A binder for this HTH marR-type domain-containing protein faces a mixed surface, where greasy side chains lie among hydroxyls, positive charges and exposed backbone. The chemical problem is to cover the nonpolar parts without stripping water from polar groups that then find no new partner.

The target sequence is: MTHQTLNELDLTSLLSLSFSTLITELHDKLSELGFEDIRPAHGFMFKRILPNGATGIELAESLGVSKQAISKMVDSLENSGYVTRQTHPTDKRGKIVVLTERGLAVMKAKEEIVAEIEQRWIANIGAERMQMLKEDLTTFVTKENTGKLSSSIRPVW

The starting design, a 92-residue helical minibinder, is: GLSAEEVKEIFRIAFSKDKGPFYFLAGILFFLIKESKGEAREAAQKILDYLFVYGDESAVEEFTEEDLKLFDTEAGKRIIKELLAKLRAPSQ

Folding the sequences together gives this model.
């Protein structure tokens, strides 16, 4: 696509390209910090795990994938040292997934990188317009999903 | 209908790391899951699960015989054809 074609794109395409640009930079910078095996799907999973952990069922519902898919992903992330399973704090027969120190470090790094990217966007469009954009996007997401994200579109890549 | 190798080749392209059509794939699958029932929904969910777990074309090496049978049903083929149609539209 060229810059002239970009002016003709519909909202869906613009949101997708904006997300892609942000995610590409985020993961390039995470890779420079030694987190080369993290994908966008992992970031969304980790965000759902914070702050108190999550069960496999809660993760499946939140991310819109099967419990079997969650189990495979958790196994992979546990083997890579980003998460671990612990006994559920109020149901001793259950397990929750929690972030390890390495998983927390990834999320801290992600927050710092996203903040840097947002500051550049603020420099381009101004703080007031950025705040209005975030509020409008929040409203659209909330109204479309009745205040929940369990059945919403999710990045899974 | 589509042979097993044709199905796998379609998913190798769709799950490619070049990321071009990748942004639309998850959204399409969420819509197909919400709008479908029975084997069509099951097929769409399987595709989404594989994309989630593997994130690239290596997922095709993990397809089971049951997965391939599901994708070869009338419902499974319809899901695959809808995915292909939607993945091609933005580039044209």
């Amino acid at each position: 696509m060229t810059h002239q074609t970009l002016n003709e794109l519909d909202l869906t395409s613009l949101l997708s390209l904006s997300f892609s640009t942000l995610i590409t930079e985020l993961h390039d910078k995470l890779s420079e910090l030694g987190f080369e095996d993290i994908r966008p799907a992992h970031g969304f999973m980790f965000k759902r795990i914070l702050p108190n952990g999550a069960t496999g069922i809660e993760l499946a519902e939140s991310l819109g994938v099967s419990k079997q898919a969650i189990s495979k992903m958790v196994d992979s992330l546990e083997n890579s040292g980003y998460v671990t399973r612990q006994t559920h704090p109020t149901d001793k027969r259950g397990k929750i997934v929690v972030l390890t120190e390495r998983g927390l470090a990834v999320m801290k790094a992600k927050e710092e990188i996203v903040a840097e990217i947002e500051q550049r966007w603020i420099a381009n469009i101004g703080a007031e317009r950025m705040q209005m954009l975030k509020e409008d996007l929040t409203t659209f997401v909330t109204k479309e999903n009745t205040g929940k994200l369990s059945s919403s579109i999710r990045p899974v890549w | 209908g589509l042979s097993a190798e044709e199905v796998k080749e379609i998913f190798r392209i769709a799950f490619s790391k070049d990321k071009g059509p990748f942004y639309f794939l998850a959204g399409i699958l969420f819509f197909l899951i919400k709008e479908s029932k029975g084997e069509a929904r099951e097929a769409a969910q399987k595709i989404l699960d594989y994309l989630f777990v593997y994130g690239d074309e290596s997922a095709v090496e993990e397809f089971t015989e049951e997965d391939l049978k599901l994708f070869d049903t009338e419902a499974g083929k319809r899901i695959i054809k809808e995915l292909l149609a939607k993945l091609r539209a933005p580039s044209q």

All structures and binding effects here are computed estimates that experiments would have to confirm. Each candidate makes one swap in the template, meaning the best binder so far, and is compared with it.

## Candidate 1: Phe52Gln

What is the binding outcome of Phe52Gln?

Result: Predicted binding is severely impaired. Phe52, in the binder's third helix, lies against the target's Ala41, Leu63, Val65, Ala69, Ile70, Met73 and Val156, while its backbone hydrogen-bonds to target Arg39. With glutamine, the binder cannot be placed reliably, so there are no new contacts to interpret. A polar amide is probably a poor guest in such a nonpolar pocket.

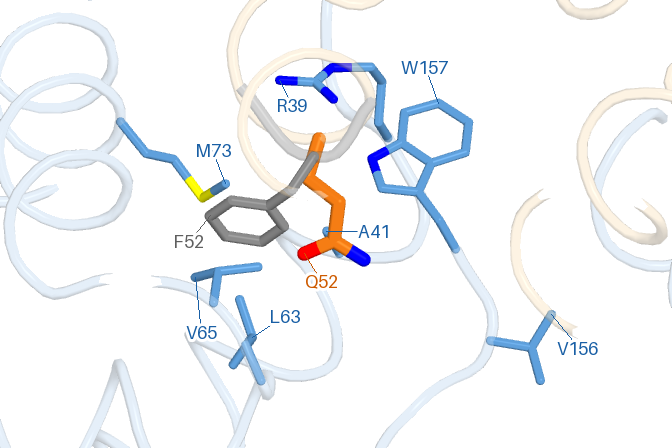
Phe52Gln, with the old side chain in gray, the new one in orange, and target residues including Leu63, Val65 and Met73 in blue. Here and below, any dashes link polar atoms that lie close in one sampled model; only those that persist from model to model count as bonds in the text.

## Candidate 2: Phe52Ala

Does Phe52Ala sacrifice binding strength?

Result: No, predicted strength is about the same. Alanine keeps the backbone hydrogen bond to target Arg39, but within the pocket it reaches only Val156. The contacts do not explain why losing so much packing costs so little, though alanine is at least nonpolar and comfortable in a helix. The template keeps Phe52.

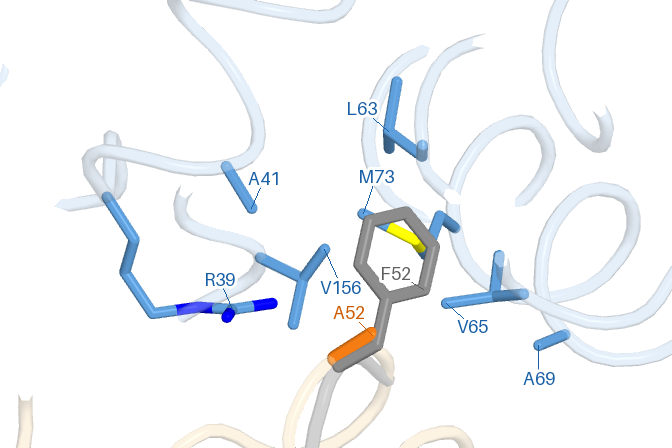
Phe52Ala with target residues including Arg39, Val65 and Val156.

## Candidate 3: Phe22Trp

What does Phe22Trp do to binding?

Result: It leaves predicted binding essentially unchanged. Phe22, in the binder's second helix, rests against target Trp157, and tryptophan does the same. Next door, binder Tyr23 picks up target Ser16. The larger ring finds no additional partner of its own, which may be why it adds nothing, and the swap is not kept.

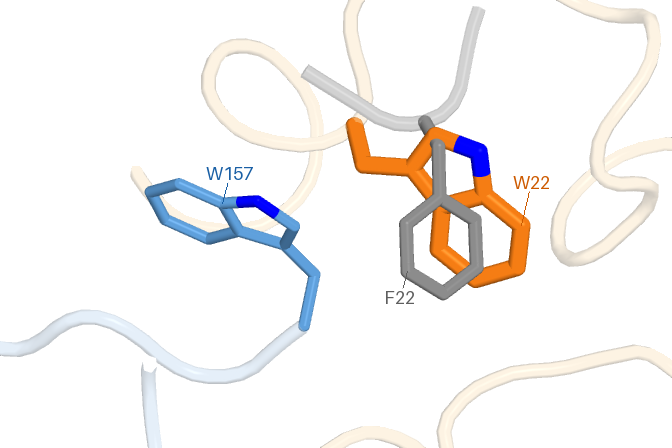
Phe22Trp beside target Trp157.

## Candidate 4: Ala26Ser

Is binding preserved in the Ala26Ser variant?

Result: It is predicted to be preserved and improved. Position 26, one turn further along the binder's second helix, touches target Trp157 as either alanine or serine, and binder Leu51 now meets that tryptophan too. Serine adds a hydroxyl with little bulk, but it shows no hydrogen bond to the target, so the gain may come from a snugger fit around Trp157. Ser26 joins the template.

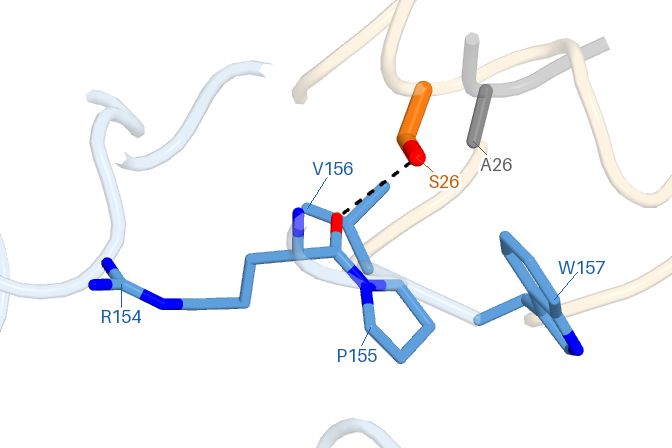
Ala26Ser with target Arg154, Pro155, Val156 and Trp157.

## Candidate 5: Val53Thr

If Val53Thr is introduced, what happens to binding?

Result: Predicted binding decreases sharply. Val53, in the binder's third helix, nestles against target Ala69 and Lys72 and makes a backbone hydrogen bond to target Arg39. Threonine only grazes these residues. Elsewhere, binder Tyr23 and Phe24 lose contacts with the target's Thr12, Ser16 and Ser20, while binder Lys19 and Tyr23 gain target Trp157 and Pro155, respectively.

Threonine has nearly valine's shape, with a hydroxyl replacing a methyl, so its polarity is the likely trouble. Val53 stays.

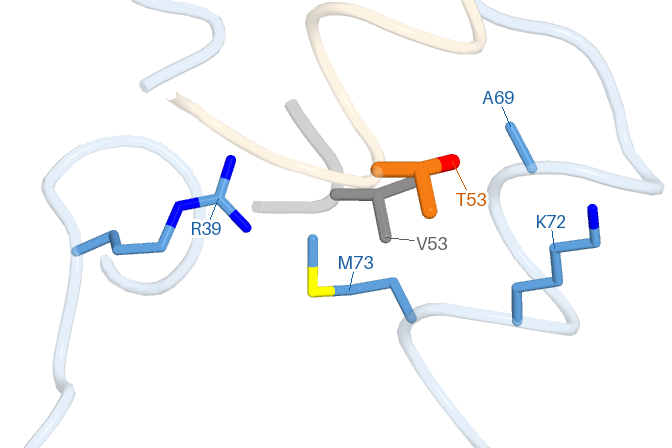
Val53Thr with target Arg39, Ala69, Lys72 and Met73.

## Candidate 6: Tyr23Phe

How does binding fare with Tyr23Phe?

Result: Modelled binding is about unchanged. In the template's second helix, Tyr23 touches target Phe19, Ser20 and Trp157 and hydrogen-bonds to Ser20. Phenylalanine, lacking the hydroxyl, loses that bond and settles against target Ser16, Phe19 and Val156. Binder Ser26 gains a hydrogen bond to the backbone of target Trp157, and binder Phe24 leaves target Thr12. The gains and losses seem to cancel, and Tyr23 remains.

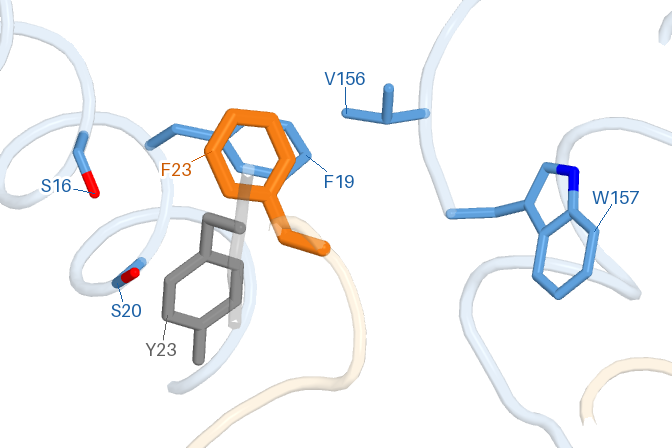
Tyr23Phe with target Ser16, Phe19, Ser20, Val156 and Trp157.

## Candidate 7: Phe22Leu

Does Phe22Leu cost any binding strength?

Result: No, computed strength is essentially preserved. Leucine takes over the ring's contact with target Trp157, although binder Phe24 slips off target Thr12. Together with Phe22Trp, this suggests that in this pose a hydrophobic side chain at position 22 serves whether or not it is aromatic. The template is unchanged.

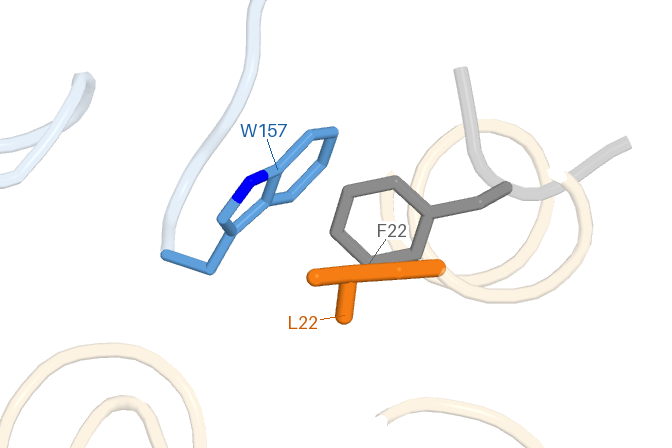
Phe22Leu beside target Trp157.

## Candidate 8: Phe52Glu

What effect does Phe52Glu have on binding?

Result: It greatly impairs predicted binding. Glutamate keeps the backbone bond to target Arg39 and forms a salt bridge with target Arg154, but of the nonpolar pocket it retains only Val65. The binder shifts, bringing its Tyr23 onto target Ile23 and Pro40 and taking its Leu51 off target Trp157. A salt bridge apparently cannot repay the cost of putting a charge beside a greasy surface. The swap is dropped.

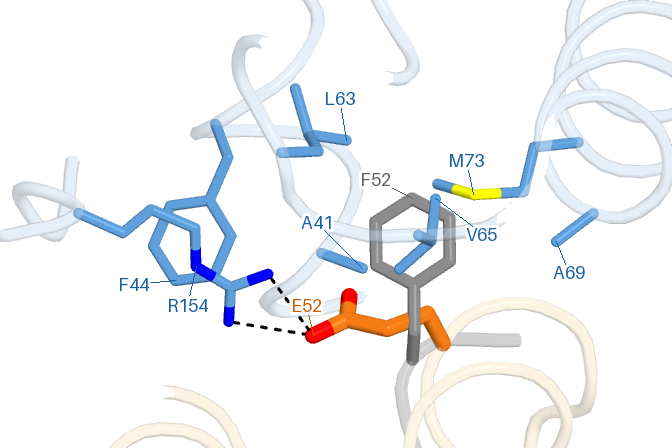
Phe52Glu with target residues including Val65, Met73 and Arg154.

## Candidate 9: Phe52Val

Does the Phe52Val variant preserve binding?

Result: No, predicted binding is reduced. Valine holds the backbone bond to target Arg39 but reaches only Val65 and Met73 in the pocket, and binder Leu51 loses target Trp157. Binder Val53 gains target Met73.

Smaller size alone cannot be the reason, since alanine is tolerated in the starting design. Valine branches at its beta carbon, right beside the backbone, which may suit both the helix and the pocket poorly. Phe52 stays.

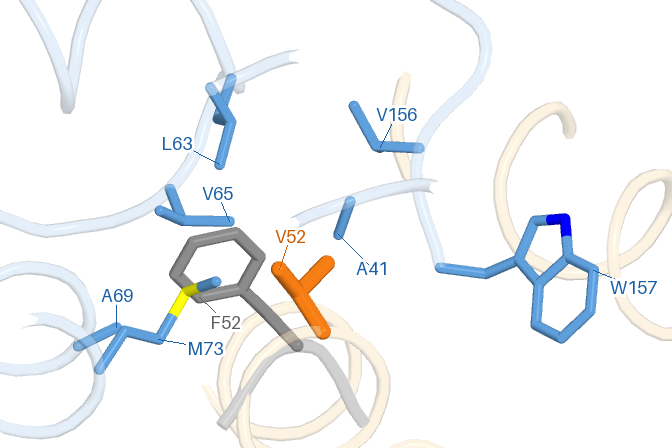
Phe52Val with target residues including Val65, Met73 and Trp157.

## Candidate 10: Pro90Phe

What happens to binding when Pro90Phe goes in?

Result: Predicted binding increases. Pro90, in the binder's sixth helix near its C-terminus, has no lasting contact with the target, whereas phenylalanine reaches target Ser16. The pose shifts: binder Asp18 and the backbone of binder Lys19 now hydrogen-bond to target Thr24. In exchange, binder Tyr23 leaves target Ser20, and binder Phe24 leaves target Thr12 and Ser16.

The benefit could come from the new ring contact, the new pose, or relieving a helix of proline. Phe90 joins Ser26 in the template.

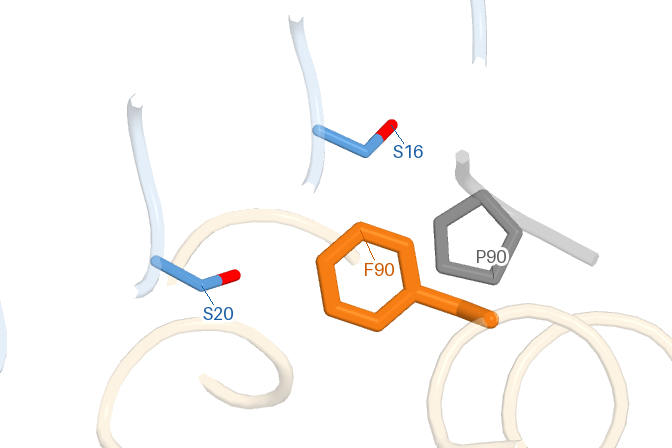
Pro90Phe with target Ser16 and Ser20, the old binder laid onto the new pose.

## Candidate 11: Lys34Thr

What is the outcome for binding of Lys34Thr?

Result: Computed binding is heavily impaired. Lys34, in the binder's second helix, only brushes target Ser152, and threonine makes no consistent contact. So small a change in contacts does not explain so large a loss. The missing charge or threonine's weaker preference for helices might contribute. Lys34 is retained.

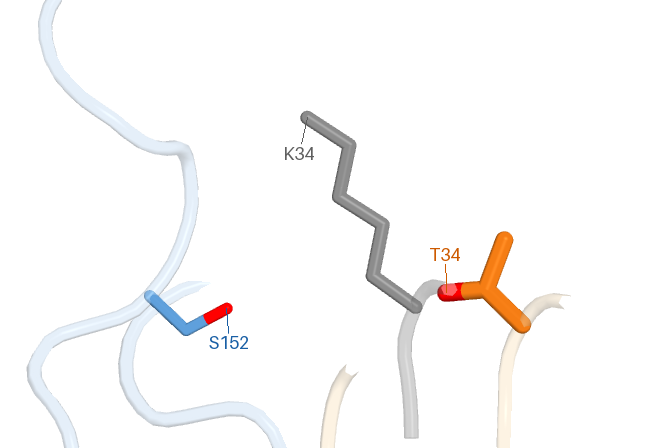
Lys34Thr near target Ser152.

## Candidate 12: Phe52Ile

Does Phe52Ile give up binding strength?

Result: Yes, a great deal of predicted strength is lost. In the current template, Phe52 contacts target Ala41, Phe44, Leu63, Val65 and Met73. Isoleucine keeps only Val65 and Met73, plus the backbone bond to target Arg39. The binder moves, its Phe22 returning to target Trp157 while its Asp18 and Lys19 release target Thr24. Isoleucine is beta-branched like valine, which supports the inference that shape matters here as well as greasiness. The template stands.

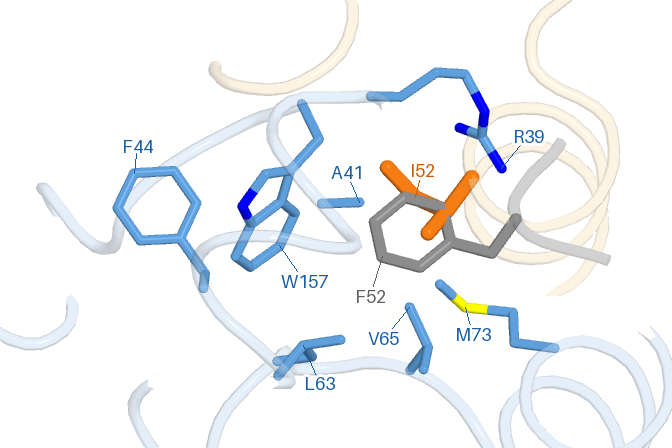
Phe52Ile with target residues including Phe44, Leu63, Val65 and Met73.

## Candidate 13: Lys19Phe

How does Lys19Phe affect binding?

Result: It impairs modelled binding. Lys19, early in the binder's second helix, lies along target Ile23, Thr24 and His27. Phenylalanine keeps the latter two, and the backbone bond to Thr24, but trades Ile23 for target Pro40. Lysine's flexible chain can pack while leaving its charged tip in water, which may suit this partly polar patch better than a rigid ring. Lys19 stays.

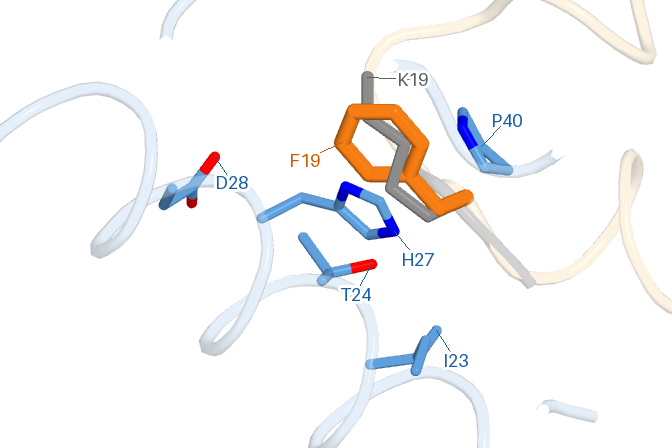
Lys19Phe with target Ile23, Thr24, His27, Asp28 and Pro40.

## Candidate 14: Phe90Ala

Is binding maintained with Phe90Ala?

Result: No, it is predicted to fall steeply. Alanine loses the contact with target Ser16, and the pose shifts. Binder Asp18 and Lys19 let go of target Thr24, while earlier contacts return, including binder Phe22 with target Trp157 and binder Tyr23 with target Ser20. Since alanine is a good helix former, the advantage of Phe90 probably lies in its large side chain more than in the absence of proline. Phe90 is kept.

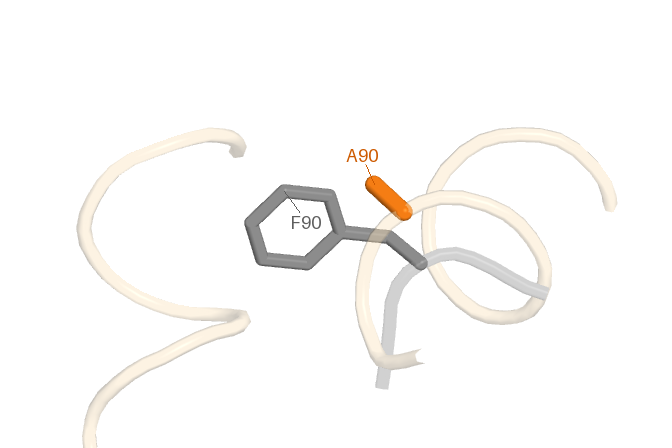
Phe90Ala, with the old binder laid onto the new pose and no target residue close enough to draw.

## Candidate 15: Asp18Ile

With Asp18Ile in place, what happens to binding?

Result: Binding is expected to decrease. Asp18 sits in a binder loop and hydrogen-bonds to target Thr24, which isoleucine's hydrocarbon side chain cannot do. Ile18 finds no stable partner, the pose changes, and binder Lys19 loses target Thr24 and His27. New contacts, such as binder Phe24 with target Ser16, apparently fail to compensate. The aspartate seems to help hold this edge of the interface, and it stays.

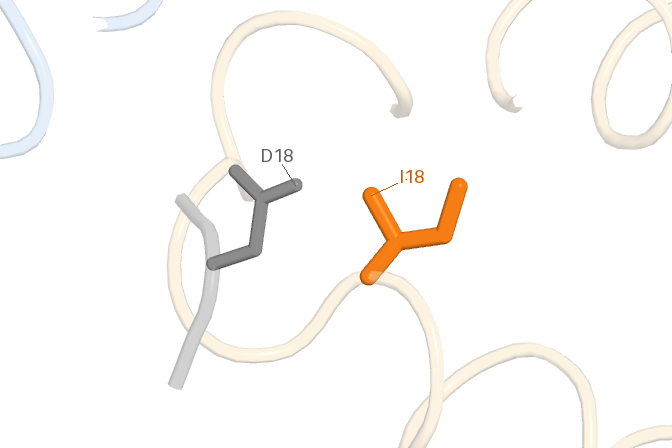
Asp18Ile, with the old binder overlaid on the new pose and no target residue near enough to show.

## Candidate 16: Gln45Lys

How does binding turn out with Gln45Lys?

Result: Predicted binding is about the same. Gln45, in the binder's third helix, hydrogen-bonds to the backbone of target Gly64. Lysine only skims that glycine, while binder Ser26 gains a contact with target Phe44. The hydrogen bond may be worth little because water can replace it, or the new contact may offset its loss. The swap is not carried forward.

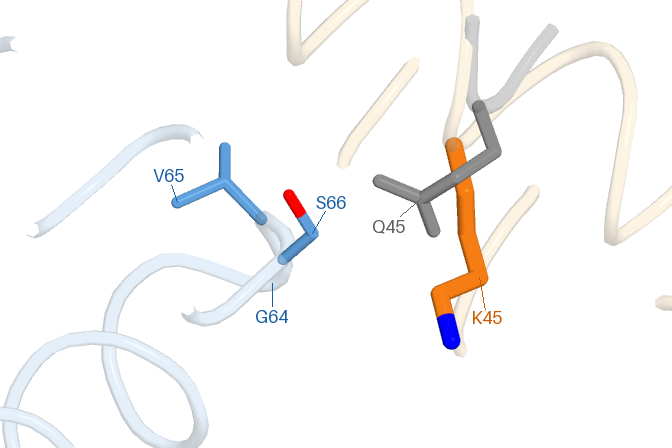
Gln45Lys with target Gly64, Val65 and Ser66.

## What this target wants

The best design overall is Ala26Ser/Pro90Phe. It is predicted to bind far better than the start, and its interface is modelled with confidence.

Its sequence is: GLSAEEVKEIFRIAFSKDKGPFYFLSGILFFLIKESKGEAREAAQKILDYLFVYGDESAVEEFTEEDLKLFDTEAGKRIIKELLAKLRAFSQ

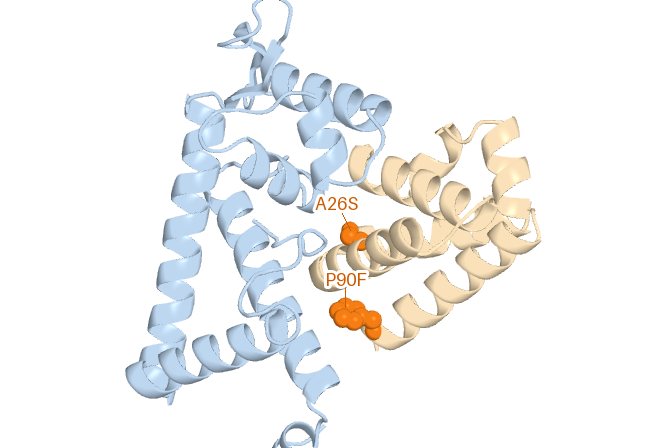
The whole final complex, with the target in pale blue, the binder in pale orange, and the Ala26Ser/Pro90Phe side chains as orange spheres.

The predictions favor a nonpolar core on the binder's third helix, with Phe52 in the target pocket of Ala41, Phe44, Leu63, Val65 and Met73, and Val53 against target Ala69 and Lys72. The binder backbone at positions 52 to 54 hydrogen-bonds to target Arg39. Binder Leu48, Asp49 and Phe30 also meet the target, at Val65, Ser66 and Arg154 respectively, though no swap tests them.

Beyond that core, they favor serine over alanine at binder position 26, phenylalanine at 90 to reach target Ser16, and Asp18 and Lys19 to engage target Thr24. Binder position 45 accepts lysine. Position 22 accepts tryptophan or leucine and position 23 phenylalanine, although those comparisons precede the pose change that comes with Phe90.

The swaps to avoid, by these predictions, are polar, charged or beta-branched side chains at binder position 52, threonine at 53 or 34, greasy replacements at 18 or 19, and trimming the ring from position 90.